# A minibinder against a regulator of nucleoside diphosphate kinase

The surface covered by this binder combined exposed strands, flanking loops and short helical turns, offering aromatic rings, prolines, aliphatic side chains and accessible backbone groups. It belonged to a protein annotated as regulator of nucleoside diphosphate kinase/transcription elongation factor, of which the sequence below may be one domain.

Target sequence: MNIRPAITVSTLDADRLYKLIESVPKNITGAQELEAELDRANIVEPNEVPATIITMNSTVDFIVESTQEEFILTLVYPKDIDQSGQKISILAPVGSALLGLSQGDEIEWPRPGGGLIKVKIKEITYQPERAGELHR

Starting binder, 84 residues: SEFFKFLFVVYLQFPGAKPEEYKIILGGNLDLYLDYMKKELKEYLKKVDEKKQKYVKKMLKKVDEGNVKEILKIIEEVYKEFIN

The predicted pose of the binder on its target:
Amino acid sequence: MNIRPAITVSTLDADRLYKLIESVPKNITGAQELEAELDRANIVEPNEVPATIITMNSTVDFIVESTQEEFILTLVYPKDIDQSGQKISILAPVGSALLGLSQGDEIEWPRPGGGLIKVKIKEITYQPERAGELHR
Amino acid sequence: SEFFKFLFVVYLQFPGAKPEEYKIILGGNLDLYLDYMKKELKEYLKKVDEKKQKYVKKMLKKVDEGNVKEILKIIEEVYKEFIN
Repeated sequence: MNIRPAITVSTLDADRLYKLIESVPKNITGAQELEAELDRANIVEPNEVPATIITMNSTVDFIVESTQEEFILTLVYPKDIDQSGQKISILAPVGSALLGLSQGDEIEWPRPGGGLIKVKIKEITYQPERAGELHR
Repeated sequence: SEFFKFLFVVYLQFPGAKPEEYKIILGGNLDLYLDYMKKELKEYLKKVDEKKQKYVKKMLKKVDEGNVKEILKIIEEVYKEFIN
């Protein structure tokens, strides 16, 4: 992965994420990337997490810059993937790159068939920490 | 369109992952996710035009086979034909 600033992660999310990483085979790509991010993260108490960053169980409104198409997705633990179609696993390759990003940030998503598309984080419409709902 | 959004979100779970990683990404519930895809694809089969129906039918066959890698390839084919 390209170098980027250290992300901010709550103590609660960090503890759960490290336990998840320990529970899967070491060669899982998403887990390797996630562990690398956590190892250099700024870990803070949940009430110190900025209201404008993506945390676990946050719901985010993304906009694809080239088409202006919007996606509303929730970043979740693998066990919480369900039939809503609006959740993305933290272990998905895209998922590990979302944690800790801010409103207004841009990321690149893989385009089906090759290449990358630019996606902007338009709004974090729900963040457990901002809402005081730490055990969703 | 809702069909293309559905395909994209399915696609986003897996790119760059190896086939042996798919079940782990989904928390051990690959069969549940395949059932979800099957349900959605059956509904889209009723809504999309004939050109897209051939792709939906191909995906349904691969869902029945549990072949996520081929489903992703079909999504790539859909994007190549209909999205640019």

All structures and outcomes here were computed, and none was measured.

In the starting model, the binder's first helix lay against target F71, L73, V94 and W109, with binder Q13 hydrogen bonding to the backbone of target K87 and S89. The second helix reached target I28, L91 and A92, the third met the target loop from I81 to G85, and the fifth covered target P112. Each variant was compared with the working design, meaning the best design up to that point. All mutations were in the binder.

## 1. S1H + G27Y

With S1H + G27Y, predicted binding was weaker. Residue 1 only grazed target E69, whether serine or histidine. Binder G27, in a loop, had scarcely reached target P78 and K79, whereas tyrosine rested against both. The extra contact may have come at a cost to the loop's shape, but the effects of the two mutations could not be separated.

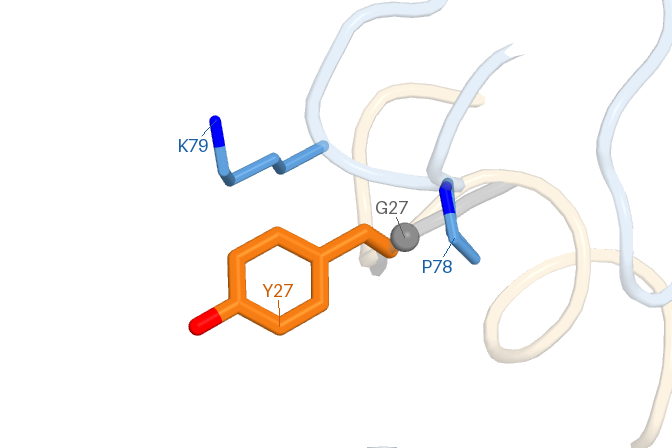
G27Y beside target P78 and K79, with the old side chain gray, the new one orange and target residues blue. Each close-up shows one of several predicted models, with close polar atoms joined by dashes; the discussion ignores those that don't recur across predictions.

## 2. E76Q

E76Q left predicted binding unchanged. The glutamate in the fifth helix had lain against target P112 and G113. Glutamine kept only P112, while binder K80 picked up G113. Neither target residue is charged, which may explain why the negative charge was dispensable.

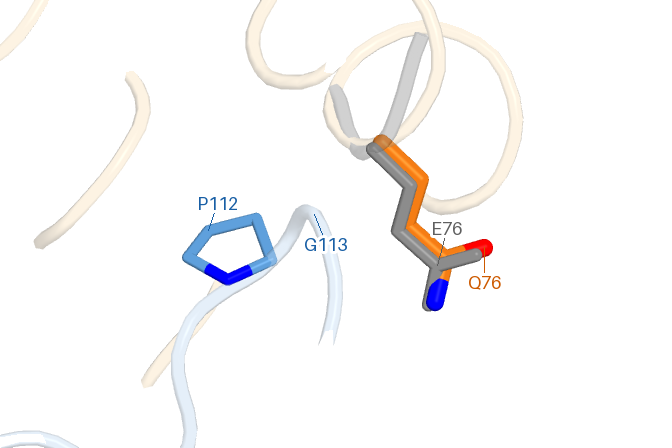
E76Q with target P112 and G113.

## 3. Y33F

After Y33F, predicted binding was about the same. Removing the hydroxyl from this third-helix ring loosened its contact with target I81, while binder A17 gained contact with target P93 and binder Y36 with target S84. The hydroxyl appeared to be unnecessary.

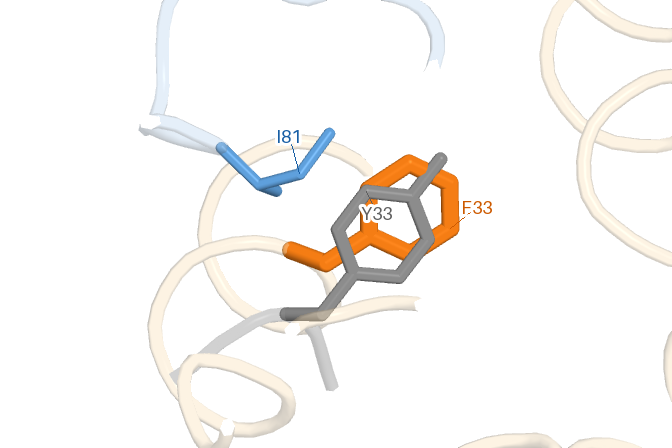
Y33F next to target I81.

## 4. K39M + N84D

K39M + N84D made no appreciable difference to predicted binding. In the third helix, methionine gave up the lysine's faint contact with target Q83. At the binder's C-terminus, aspartate turned a marginal contact with target R111 into a salt bridge. Charge pairs at a mobile chain end compete with water, a possible reason why no net gain followed.

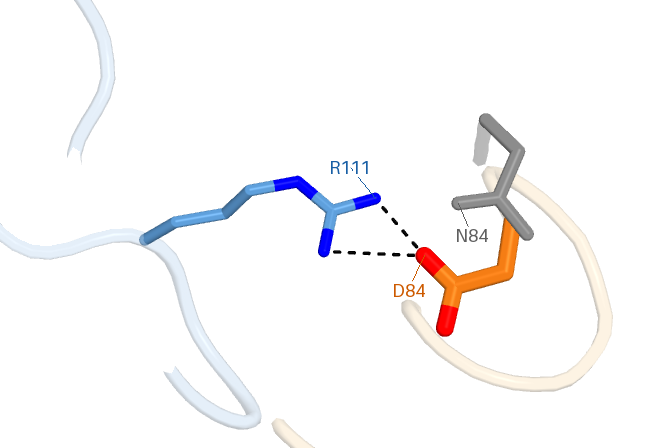
N84D and target R111.

## 5. Y79W

The Y79W variant had unchanged predicted binding. Tyrosine and tryptophan both lay against target P112 from the fifth helix. Aromatic faces pair well with proline rings, but the larger ring system found no additional partner.

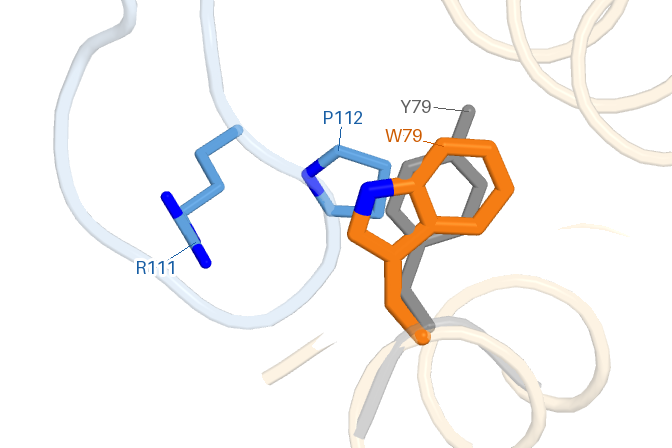
Y79W near target R111 and P112.

## 6. I25V + Y36T

With I25V + Y36T, predicted binding held steady. Valine in the second helix preserved the contacts with target L91 and A92, along with the hydrogen bond to target S89, which used the binder's backbone. Threonine in the third helix retained target Q83 but no longer reached G85. Smaller side chains were thus tolerated at both positions, at least together.

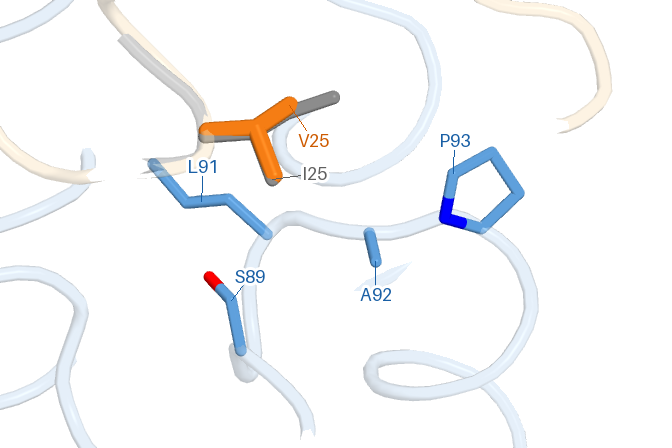
I25V among target S89, L91, A92 and P93.

## 7. Y79M

Y79M neither improved nor reduced predicted binding. Methionine covered target P112 as tyrosine and tryptophan had, suggesting that nonpolar surface was enough here, with or without a ring. The starting sequence remained the working design.

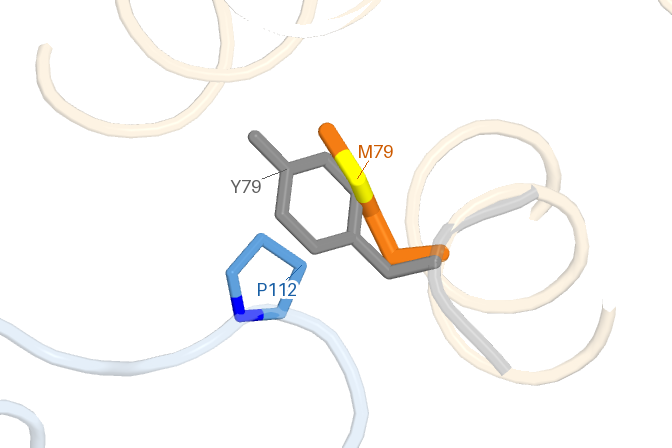
Y79M beside target P112.

## 8. F8M

F8M improved predicted binding and was carried forward. Phenylalanine in the first helix had contacted target F71, W109, P112 and I117, and methionine retained only F71 and P112. Elsewhere, binder Y11, K80 and N84 gained contacts with target P110, G113 and R111, respectively. A flexible side chain may have let the neighbouring parts of the binder settle around this hydrophobic patch, although that advantage could depend on the rest of the sequence.

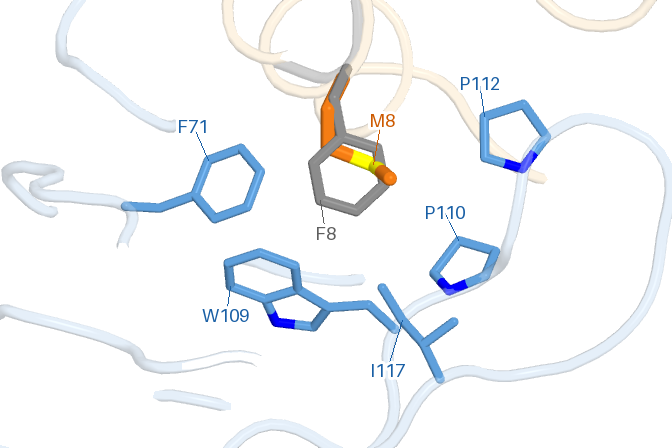
F8M with target F71, W109, P110, P112 and I117.

## 9. Y36F

Added to the new working design, Y36F left predicted binding unchanged and was not kept. Phenylalanine lay along target Q83 and G85, as tyrosine had, and also met S84. The hydroxyl seemed to contribute little against this loop.

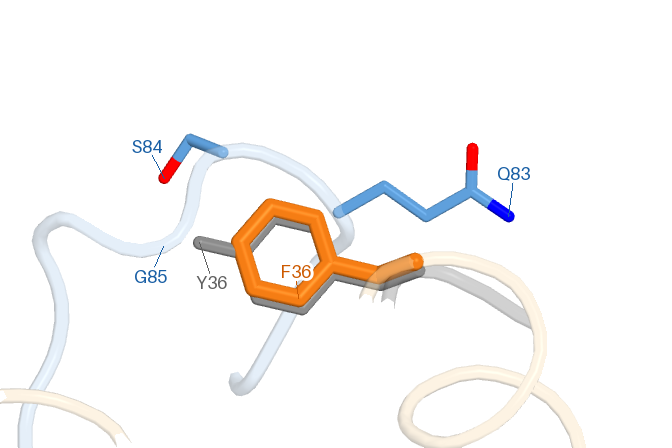
Y36F alongside target Q83, S84 and G85.

## 10. G27M

G27M reduced predicted binding. Where glycine had only skirted target P78 and K79, methionine pressed against target L20 and P78. At the binder's far end, K80 lost target G113, and N84 lost both its contact with target R111 and its hydrogen bond to the backbone of target P112. Glycine fits tight spaces and allows unusual backbone angles, so a side chain here may have strained the loop or shifted the binder.

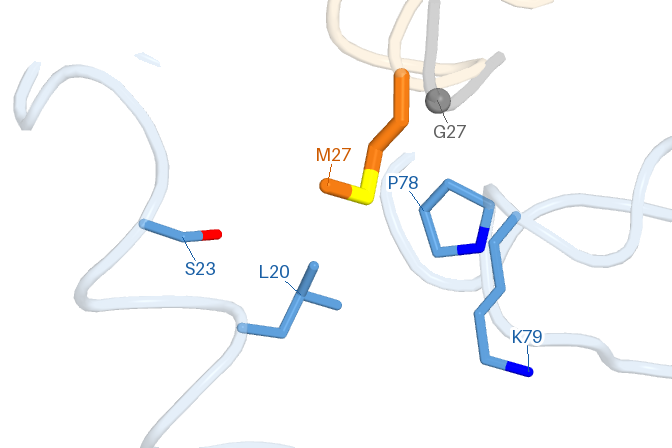
G27M with target L20, S23, P78 and K79.

## 11. L26M + G27V

For L26M + G27V, predicted binding was much weaker. Methionine at the end of the second helix kept the leucine's contact with target I81, and valine came to rest on target P78. Binder K80 and N84 lost the same contacts as with G27M. Valine branches close to the backbone and is plausibly a poor substitute for a loop glycine, but L26M may have shared in the loss.

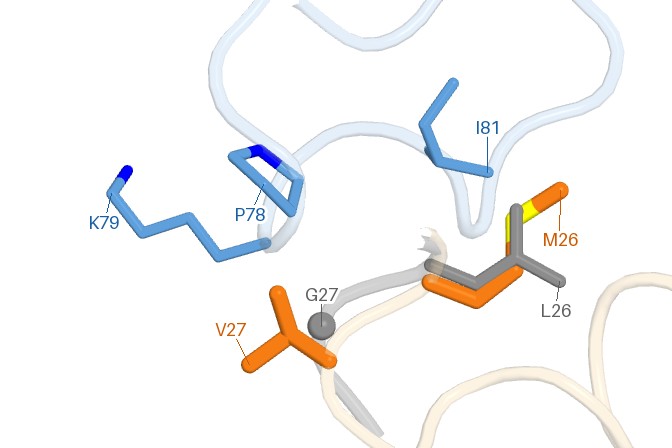
L26M + G27V near target P78, K79 and I81.

## 12. E21V + N29E

E21V + N29E greatly reduced predicted binding. Binder E21, in the second helix, had rested on target I28, while binder N29, in a loop, had brushed target P78, K79 and I81. The variant could not be placed reliably on the target, so there were no trustworthy new contacts to explain the loss or assign it to either mutation.

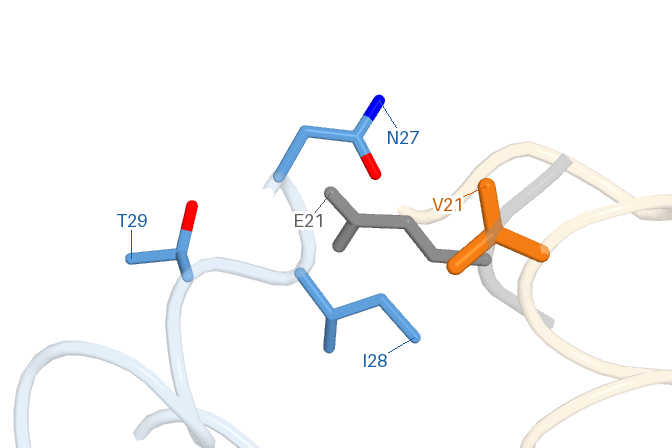
E21V shown with target N27, I28 and T29.

## 13. L32Q

Predicted binding was unaffected by L32Q. Leucine and glutamine alike made only glancing contact with target Q83, consistent with a third-helix side chain exposed enough to be either nonpolar or polar.

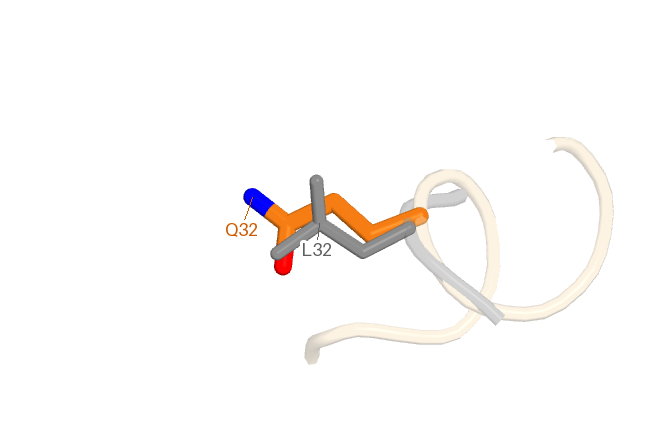
L32Q, with no target residue near enough to be drawn.

## 14. P15A + Y36F

With P15A + Y36F, predicted binding was stronger, and both mutations joined F8M in the working design. Alanine, in the loop after the first helix, kept the proline's contact with target P110, and phenylalanine kept the tyrosine's contacts with target Q83 and G85. Binder K80 and N84 lost their hold on the target stretch from R111 to G113, so the contacts did not explain the gain. The same losses had accompanied G27M and were evidently not harmful in every setting.

Because Y36F alone had been neutral in the same working design, the result pointed to P15A, by itself or in concert with Y36F. Releasing proline's backbone constraint may have eased the fit of the loop.

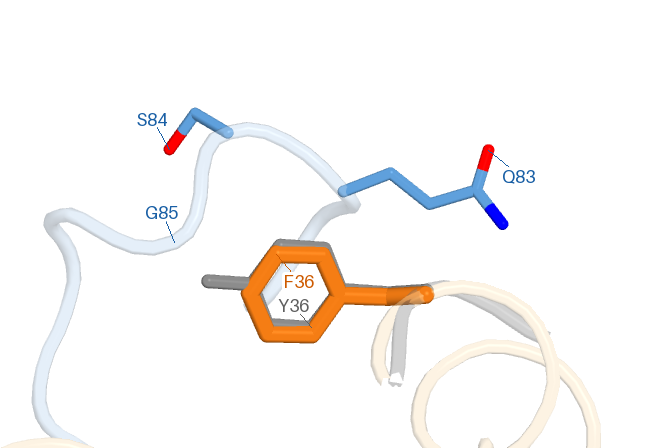
Y36F beside target Q83, S84 and G85.

## 15. K58R + I83V

K58R + I83V produced no clear change in predicted binding. Neither lysine nor arginine at position 58, in the fourth helix, engaged the target consistently. Binder I83 in the fifth helix also lacked a lasting contact by this stage, and valine merely grazed target R111. Both were conservative changes away from the centre of the interface.

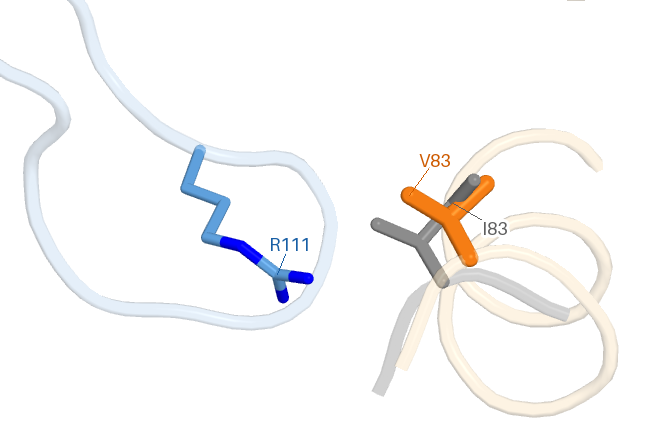
I83V near target R111.

## 16. M8F + I83V

After M8F + I83V, predicted binding stayed about the same. The restored phenylalanine regained target W109 and I117 while keeping F71 and P112, and valine again just reached target R111. Undoing the earlier improvement carried no evident cost, though this pair alone could not exclude compensation by I83V.

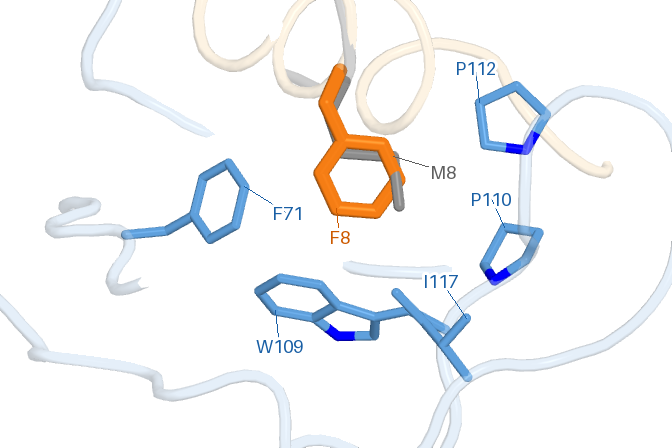
M8F among target F71, W109, P110, P112 and I117.

## 17. E21P

E21P gave weaker predicted binding. Glutamate had rested on target I28 and hydrogen bonded to target T29, including its backbone. Proline preserved the I28 contact but not the hydrogen bonds, and the backbone of binder L32 lost its bond to target Q83. The missing polar interactions were a likely cause, as they may have been with E21V, although proline could also have distorted the second helix.

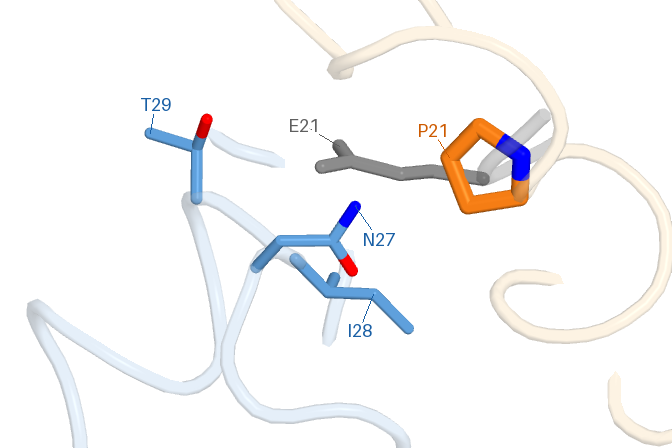
E21P next to target N27, I28 and T29.

## 18. K47L + E76Q

K47L + E76Q left predicted binding where it was. Position 47, in the third helix, had no persistent target partner before or after. Glutamine at position 76 again kept target P112 and ceded G113 to binder K80. The hydrogen bond from binder L32 to target Q83 disappeared here too, suggesting that its loss alone had not accounted for the E21P result.

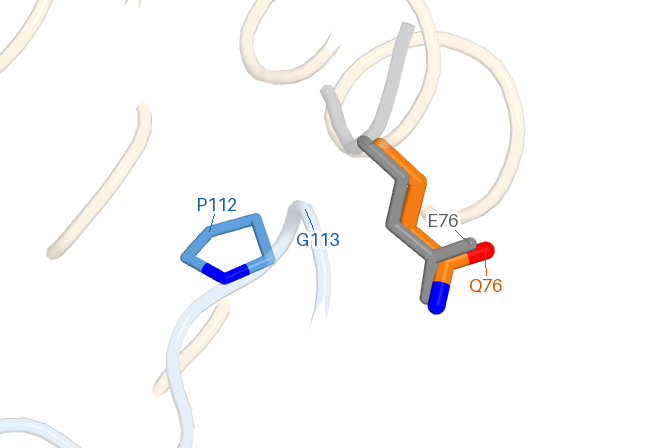
E76Q beside target P112 and G113.

## 19. M8F

With M8F alone, predicted binding was unchanged, and methionine stayed in the working design. Phenylalanine once more added target W109 and I117 to the contacts with F71 and P112, without a net benefit. Methionine's earlier advantage was therefore no longer apparent once P15A + Y36F was present. The two changes may have eased the same imperfection in fit, but the contacts did not establish this.

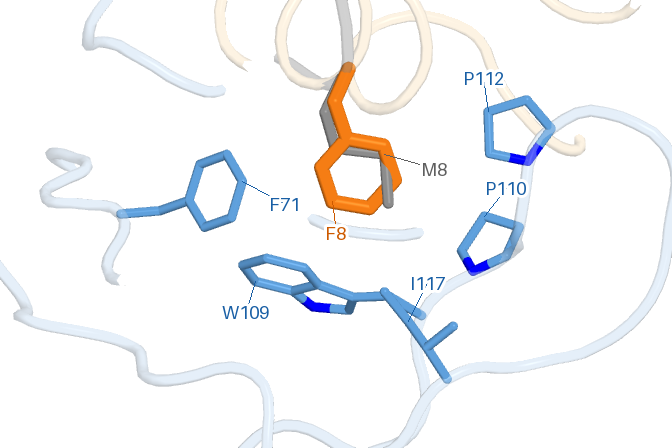
M8F with target F71, W109, P110, P112 and I117.

## The final design and what the target favors

The best design carried F8M + P15A + Y36F. Its predicted binding was much stronger than that of the starting design, and its interface was modelled with confidence.

Final sequence: SEFFKFLMVVYLQFAGAKPEEYKIILGGNLDLYLDFMKKELKEYLKKVDEKKQKYVKKMLKKVDEGNVKEILKIIEEVYKEFIN

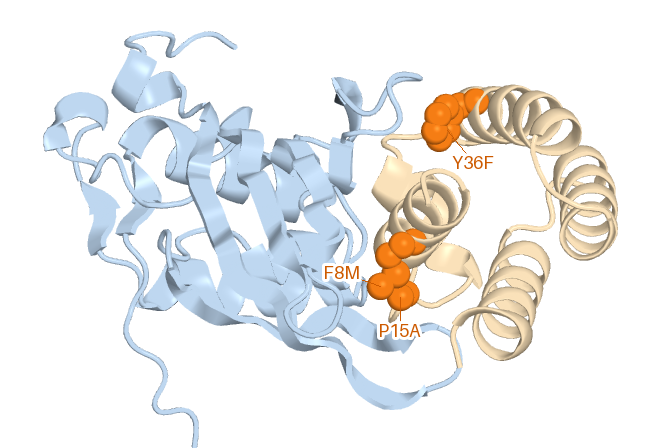
The whole final complex, with the target pale blue, the binder pale orange and the side chains changed by F8M + P15A + Y36F as orange spheres.

The predictions favored a largely nonpolar interface supported by hydrogen bonds. Binder M8, V9, Y11 and L12 covered the target patch around F71, L73, W109, P110 and P112, flanked by binder K5, I75 and Y79. Binder I24, I25 and L26 met target I28, L91 and I81, respectively, while binder Q13 and E21 bonded to the target backbone. Several of these positions were never varied, so their importance was inferred from the model alone.

Among the binder positions tested, the predictions favored glycine at 27, a hydrogen-bonding glutamate at 21, and alanine at 15 in the company of phenylalanine at 36. Position 8 suited methionine, with phenylalanine comparable in the final setting. Position 25 accepted isoleucine or valine, 33 tyrosine or phenylalanine, 76 glutamate or glutamine, and 79 an aromatic ring or methionine.

The changes to avoid were bulky or branched side chains at 27, proline at 21, and the combination E21V + N29E. Added contact was a poor guide by itself: neither a terminal salt bridge nor broader coverage from position 8 brought stronger predicted binding, and every variant that filled the space beside target P78 from position 27 weakened it.